How do you cover exposed hydrophobic side chains when acidic and basic ones crowd around them? Burying the greasy part pays, but every charge that loses its water needs a new partner. That is the problem at this site on an HTH cro/C1-type domain-containing protein, and the binder taking it on is a nanobody (VHH). All structures and effects here come from comparing computed complexes, and none is measured.

Target: MAKRPVPKYDFKAFGAAIKAARTGRKESRKKVSDEMFISPRYLANIENKGQHPSLQIFFELMLRYNISVDQFLLDTPAAKDTKRRQLDALLDGMSDTGIRIVTATAKEISEVEKEGE

Starting nanobody: QVQLQESGGGLVQAGGSLRLSCAASGRTLILLQFGWFRQAPGKEREFVTAINLNGSFTNYADSVKGRFTISRDNAKNTAYLQMNSLKPEDTAVYYCAGRNLILLGEGEPLKYWGQGTQVTVSS

The predicted pose of the binder on its target:
Amino acid sequence: MAKRPVPKYDFKAFGAAIKAARTGRKESRKKVSDEMFISPRYLANIENKGQHPSLQIFFELMLRYNISVDQFLLDTPAAKDTKRRQLDALLDGMSDTGIRIVTATAKEISEVEKEGE
Amino acid sequence: QVQLQESGGGLVQAGGSLRLSCAASGRTLILLQFGWFRQAPGKEREFVTAINLNGSFTNYADSVKGRFTISRDNAKNTAYLQMNSLKPEDTAVYYCAGRNLILLGEGEPLKYWGQGTQVTVSS
Repeated sequence: MAKRPVPKYDFKAFGAAIKAARTGRKESRKKVSDEMFISPRYLANIENKGQHPSLQIFFELMLRYNISVDQFLLDTPAAKDTKRRQLDALLDGMSDTGIRIVTATAKEISEVEKEGE
Repeated sequence: QVQLQESGGGLVQAGGSLRLSCAASGRTLILLQFGWFRQAPGKEREFVTAINLNGSFTNYADSVKGRFTISRDNAKNTAYLQMNSLKPEDTAVYYCAGRNLILLGEGEPLKYWGQGTQVTVSS
């Protein structure tokens, strides 16, 4: 039993991400809710009304849709800019050698930028 | 290798009560999430209710809230569905289902189904 004040987190962004992932895979809400042993209304409330899922349901949804916790726990801008998303896509397609080269270059740039302070 | 056996179905008048049981057995002594689903003739199987491993979280379909109660007895590895204020639209085959969350990162949890028990509610 918890008595202290706790910030009320807004799960609307989480719900929107879940809804987008589910519809993108063409999965009905009934299919997903049946598989997770929850009612379709409970899932709809999570997706559409910012309902706080139980911890178990939260993790199951993140694992099911391969969603990173970082998006929702870190105080960062709502979305990466276009250049950053384009870079991520290029990195995803690179060989191990390509990643090594890009990493070395990024480290060098980082050192130069520190010295210009 | 987990088997689920339902019991307690039957014929009952509208307004009456029934208690369904679902006993789980098998080689592995693991806790299951239990769920009850039902299927009326000509309709898709629908979610009725579910209960987590220790009973701290339950979830009910809107059509049964306030009338049905799920519970569990972990010493007997059994789940129960108390059905009160029964209506003709509750007539269906009721299936017990079990879900095993052994490894969250290795795919979907294993699911087990009972053979079903008929519940008929006469008006």

Numbering runs sequentially along each chain, not by an antibody scheme. Substitutions are always in the binder, and each mutant is built from and compared with the incumbent, the best design so far.

The first mutant is N59R, in CDR2. The starting design cannot be placed reliably on the target, so N59 has no assignable partners. The mutant is predicted to bind more weakly. Its placement is also uncertain, leaving no contacts to explain why.

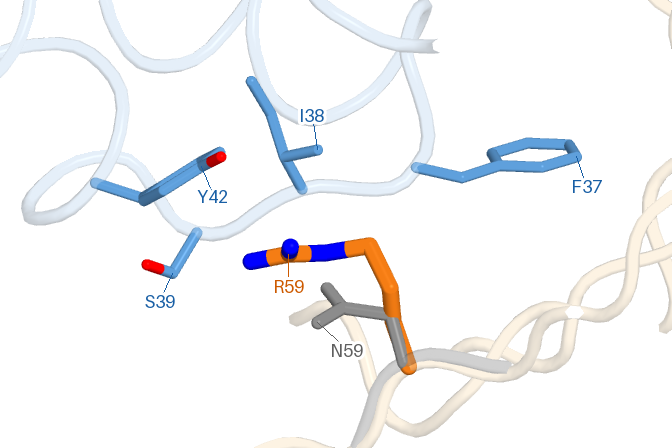
N59R near target F37, I38, S39 and Y42, with the old binder laid onto the new pose (old side chain gray, new orange, target blue). These views use one predicted model apiece and draw its polar contacts as dashes; the text goes by what most predictions agree on, which may be fewer bonds.

R99W replaces a CDR3 arginine, likewise without defined contacts. It scores below the incumbent. Trading charge for an aromatic ring yields no dependable pose, and the cause stays open.

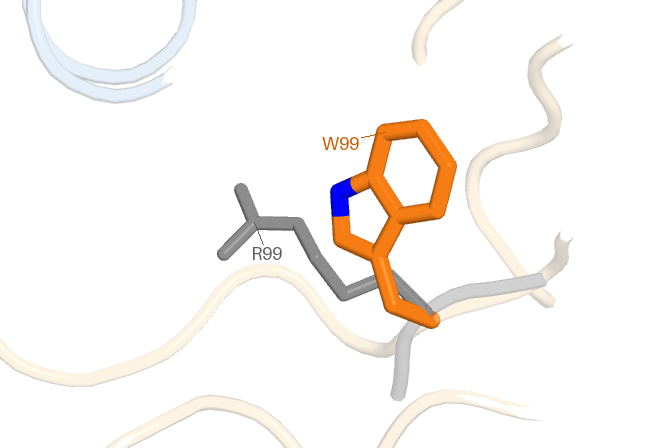
R99W, with the old binder laid onto the new pose and no target residue near enough to draw.

G35I adds a branched side chain in CDR1, where the glycine has no known partner. Predicted binding is reduced. The pose remains unresolved, though the position may simply lack room.

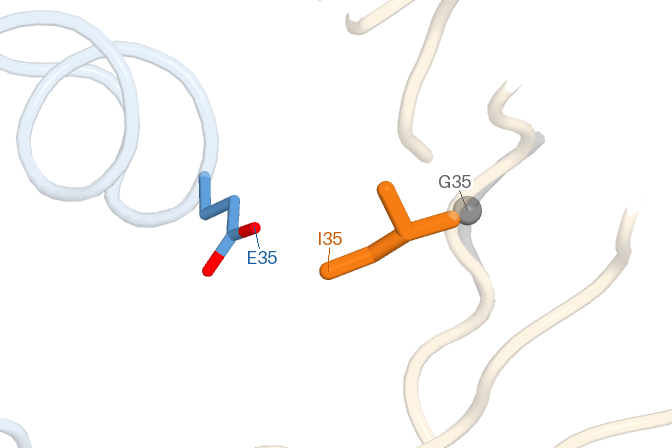
G35I near target E35, with the old binder laid onto the new pose.

F34M in CDR1 and K111I in CDR3 come together, again with no prior contacts to go on. The pair is computed to be favorable and is carried forward. A credible pose appears, with I111 against target E35 and F37, and M34 grazing that same phenylalanine. Isoleucine plausibly suits the ring better than lysine, but neither substitution is tested alone.

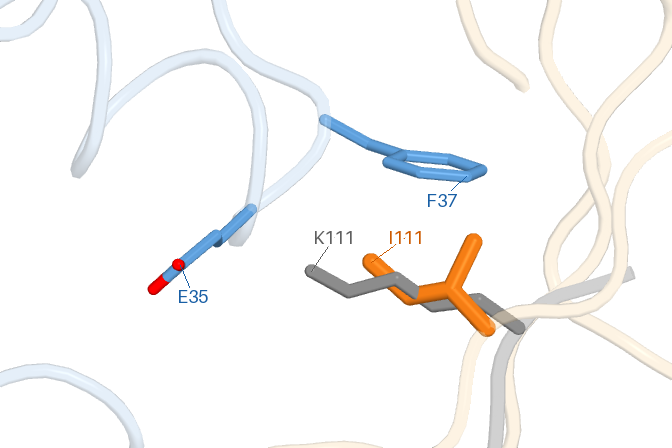
K111I with target E35 and F37.

G35S alters a glycine that now lightly touches target F37. It scores far below the incumbent, and the pose becomes unreliable. Even a small side chain may crowd this spot.

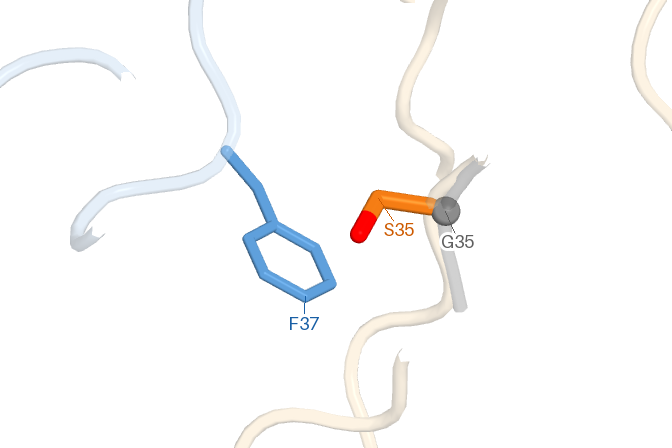
G35S near target F37, laid onto the earlier design's pose.

Q33T shortens a CDR1 residue that rests against target F37. Predicted binding is sharply reduced, with no trustworthy placement left. Threonine, short and branched near the backbone, probably cannot cover the ring as glutamine does.

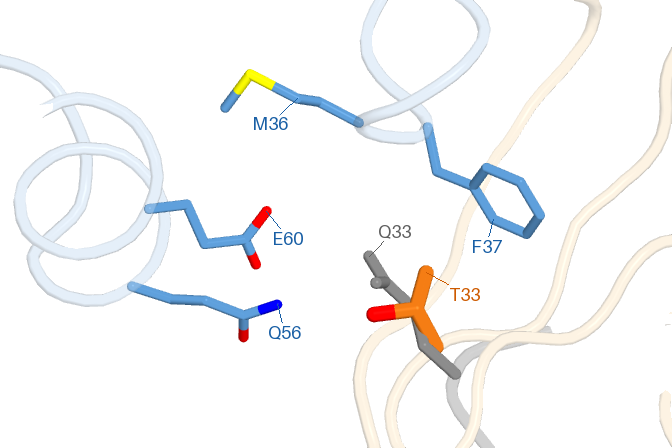
Q33T near target M36, F37, Q56 and E60, laid onto the earlier design's pose.

F57V removes a CDR2 ring lying against target Y42 and S54. Predicted binding is essentially unchanged, so the incumbent stays. V57 makes no consistent contact, and binder N59 loses its packing on target I38 and its hydrogen bond to the S39 backbone. A new hydrogen bond from binder R99 to the target M36 backbone may compensate.

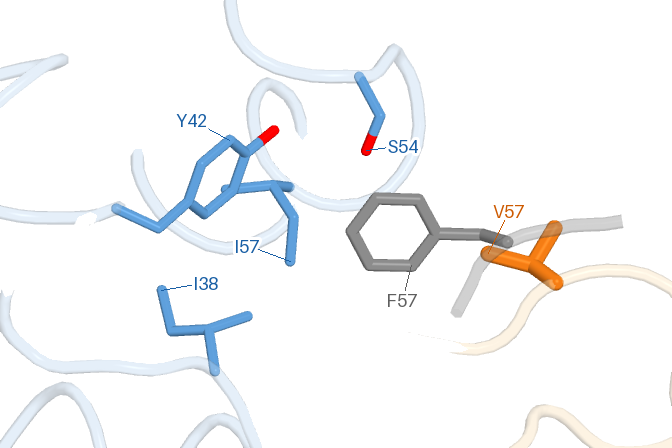
F57V with target I38, Y42, S54 and I57.

G35Y puts a ring on the glycine beside target F37. This is computed to be strongly unfavorable, and the pose is no longer dependable. With isoleucine, serine and tyrosine all losing, the position seems to need glycine's size or backbone freedom.

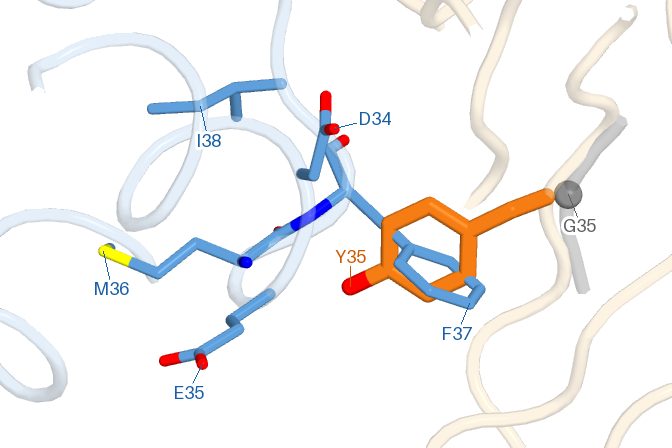
G35Y near target D34, E35, M36, F37 and I38, laid onto the earlier design's pose.

The next mutant combines Q33F with L101S, G105V and L110T in CDR3. Beforehand, Q33 leans on target F37, L101 brushes target Q56 and E60, and the other two have no steady partners. It is predicted to bind much more weakly. No reliable pose survives, and the blame cannot be divided.

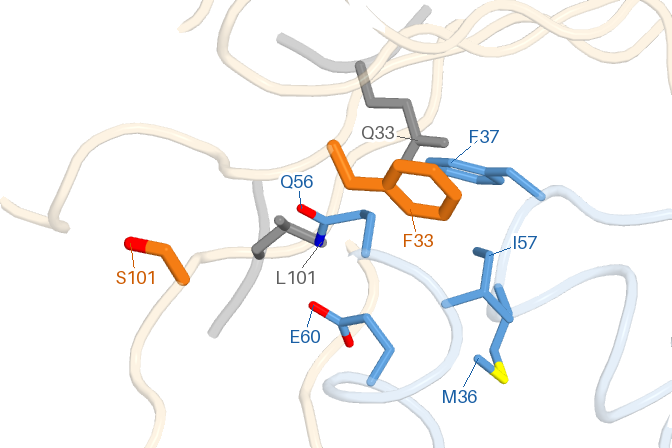
Q33F and L101S with target M36, F37, Q56, I57 and E60.

L101S alone removes the leucine skimming target Q56 and E60. It scores above the incumbent and replaces it. S101 has no persistent contact, so the gain may come from shedding a poorly buried hydrophobic group beside polar residues.

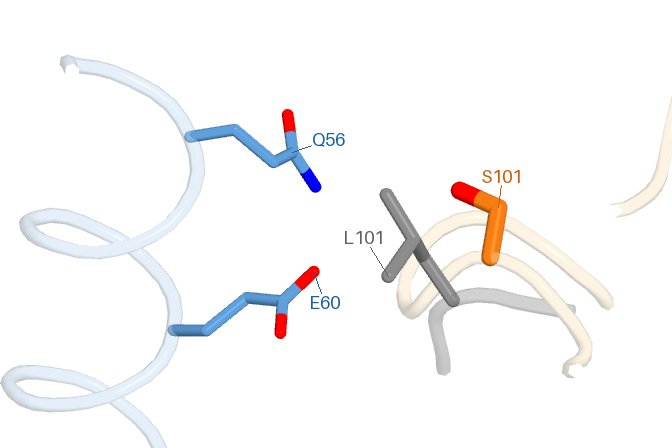
L101S with target Q56 and E60.

N52D adds a negative charge at a CDR2 position with no regular target contact. Predicted binding is improved, and the substitution is kept. D52 has no steady partner either, so contacts do not explain the gain.

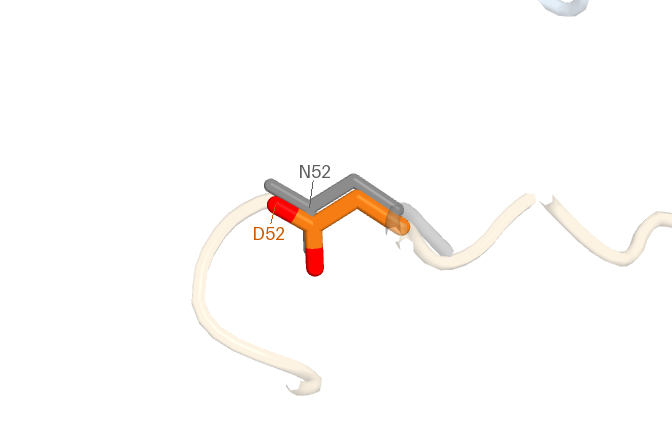
N52D, with no target residue near enough to draw.

G98R enlarges a CDR3 glycine at the edge of target F37. The substitution is computed to be unfavorable. Arginine makes only the same glancing contact, presumably adding bulk and charge for no return.

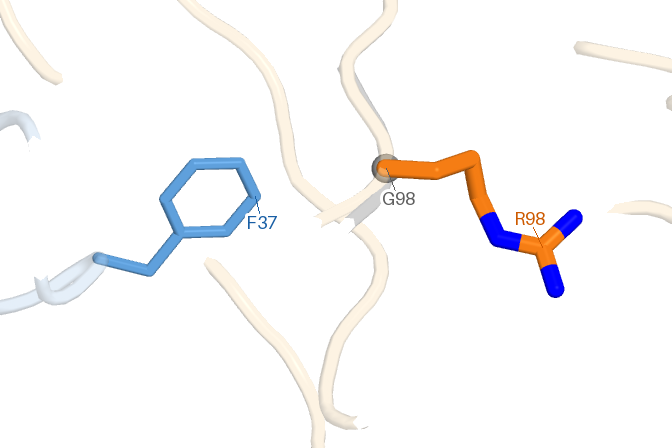
G98R with target F37.

Q33F now comes alone, replacing the glutamine against target F37. The mutant is predicted to bind more tightly and becomes the incumbent. F33 reaches target Q56 and I57 as well as F37. Binder R99 gains a hydrogen bond to the target M36 backbone, while binder N59 leaves target I38. The broad ring likely bridges the target's loop and helix. Notice that both Q33F and L101S were earlier hidden in a losing combination.

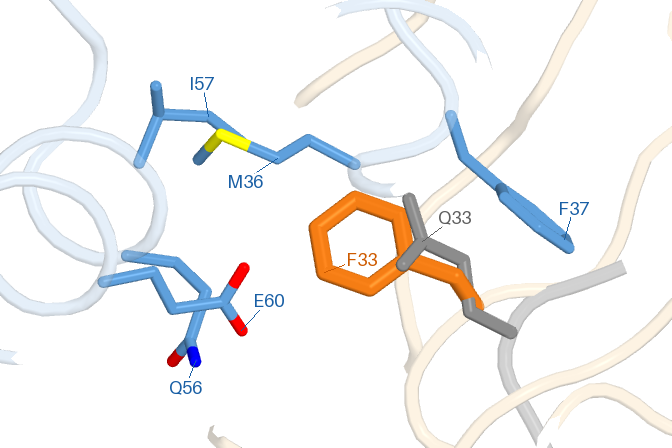
Q33F with target M36, F37, Q56, I57 and E60.

F57V, G98Y, R99N and I102V arrive together. In the incumbent, F57 covers target I38, Y42, S54 and I57, G98 grazes target F37, and I102 meets target E60. R99 hydrogen-bonds to the target's E35 and M36 backbone, lies along its M36 and F37, and forms a salt bridge with its E60. The mutant scores far below the incumbent and cannot be placed with confidence. Losing the arginine's network is a plausible cause, though it is not isolated.

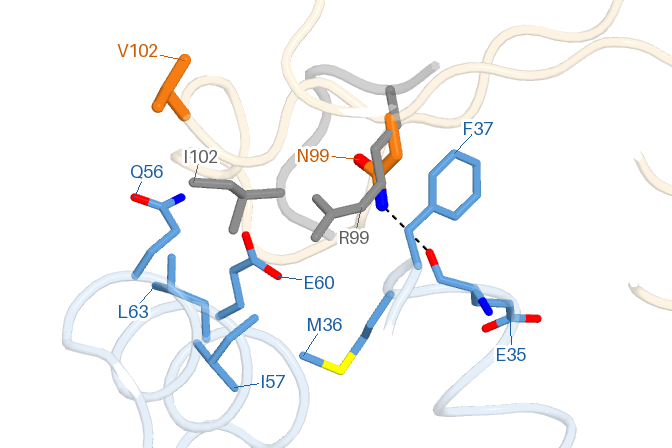
R99N and I102V with target residues including E35, M36, F37 and E60.

Another set is L32I, F57S, A97L and I111R. L32 sits against target Q56, F57 against target I38, Y42, S54 and I57, and both A97 and I111 against target F37. Predicted binding is greatly reduced, and the pose turns uncertain. Extra bulk and charge around the target's phenylalanine could be responsible, as could either other substitution.

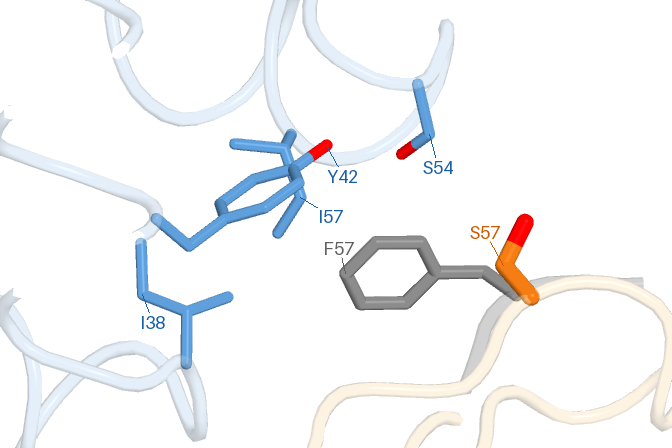
F57S near target I38, Y42, S54 and I57, laid onto the earlier design's pose.

L32Y in CDR1 is combined with L103I, E108V and L110T in CDR3. L32 contacts target Q56, L103 just reaches target L63, and the others lack steady partners. The mutant is predicted to bind more tightly, and all four are kept. Y32 retains the packing on target Q56 and adds a hydrogen bond to it, while the backbone of binder I102 gains one to target E60. V108 brushes target E35 and R64, whereas I103 and T110 make no lasting contact. The new hydrogen bonds may help, as may removing an acid near target E35, but the credit belongs to the set.

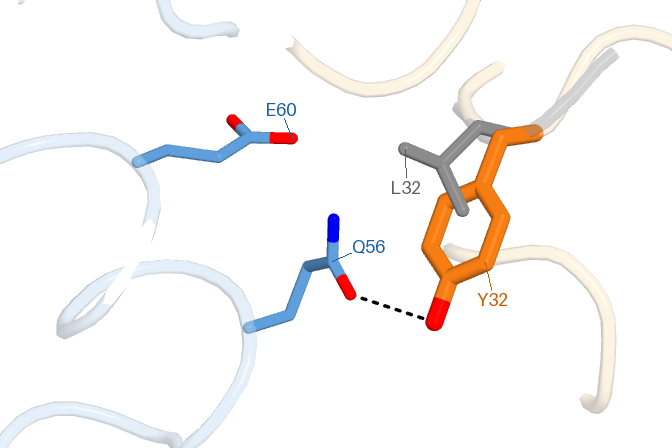
L32Y with target Q56 and E60.

R99I replaces the arginine that ties together target E35, M36, F37 and E60. It is computed to be strongly unfavorable. The binder adopts a different pose, with I99 against target F58, F59 and M62. Isoleucine's side chain offers neither hydrogen bonds nor charge, which suggests that those interactions help hold the incumbent's orientation.

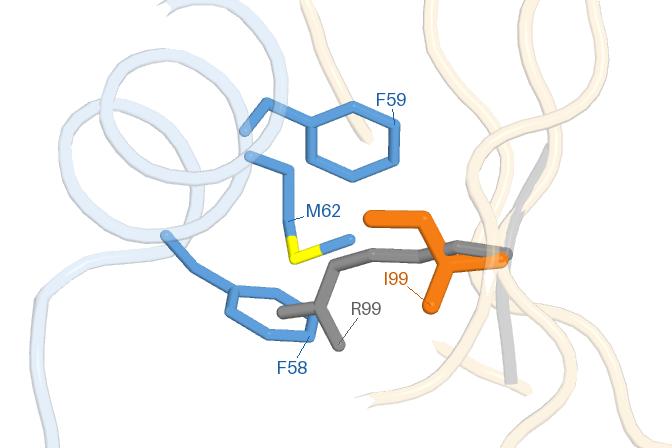
R99I near target F58, F59 and M62, with the old binder laid onto the new pose.

A97M lengthens a CDR3 alanine nestled against target F37. It scores far below the incumbent. M97 still meets the ring, but binder Y32 and F33 both lose target Q56, hydrogen bond included. Binder F57 picks up that glutamine, binder N59 hydrogen-bonds to the target F37 backbone, and binder I102 reaches target R64. The added bulk probably nudges the interface into a poorer fit.

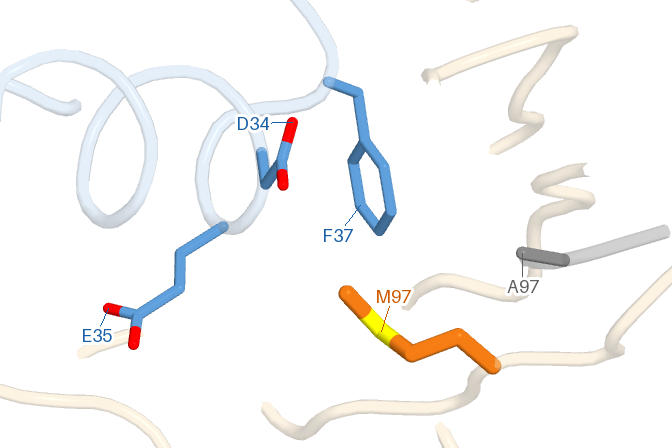
A97M with target D34, E35 and F37.

The best design overall therefore carries L32Y, Q33F, F34M, N52D, L101S, L103I, E108V, L110T and K111I. It scores far above the start, and its interface is predicted with confidence.

Final nanobody: QVQLQESGGGLVQAGGSLRLSCAASGRTLILYFMGWFRQAPGKEREFVTAIDLNGSFTNYADSVKGRFTISRDNAKNTAYLQMNSLKPEDTAVYYCAGRNSIILGEGVPTIYWGQGTQVTVSS

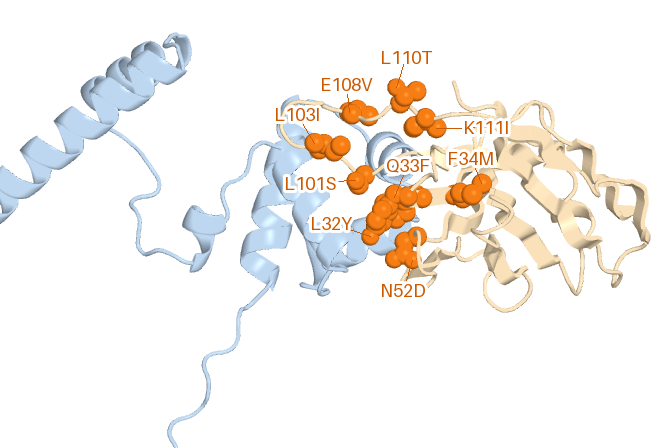
The final complex, with the target pale blue, the binder pale orange and side chains that differ from the start as orange spheres.

What the predictions favor is a snug hydrophobic pocket around target F37, built from binder F33, F37, F47, A50, A97 and I111. Position 33 does best as an aromatic, while 97 should stay alanine and 35 and 98 glycine. Beside the pocket they favor arginine at 99, which can hydrogen-bond to the target backbone while pairing with target E60.

Around that core, the modelled interface gives polar groups partners. Binder Y32 hydrogen-bonds to target Q56, N59 to target S39, and the I102 backbone to target E60, while framework E44 and D62 pair with target K30 and R41. Binder I102 and L104 cover target L63, and F57 covers target Y42, although valine is tolerated at 57 in an earlier incumbent. At 101, serine is preferred to leucine. The main things to avoid, by these predictions, are added bulk at the small positions facing target F37 and the loss of binder R99.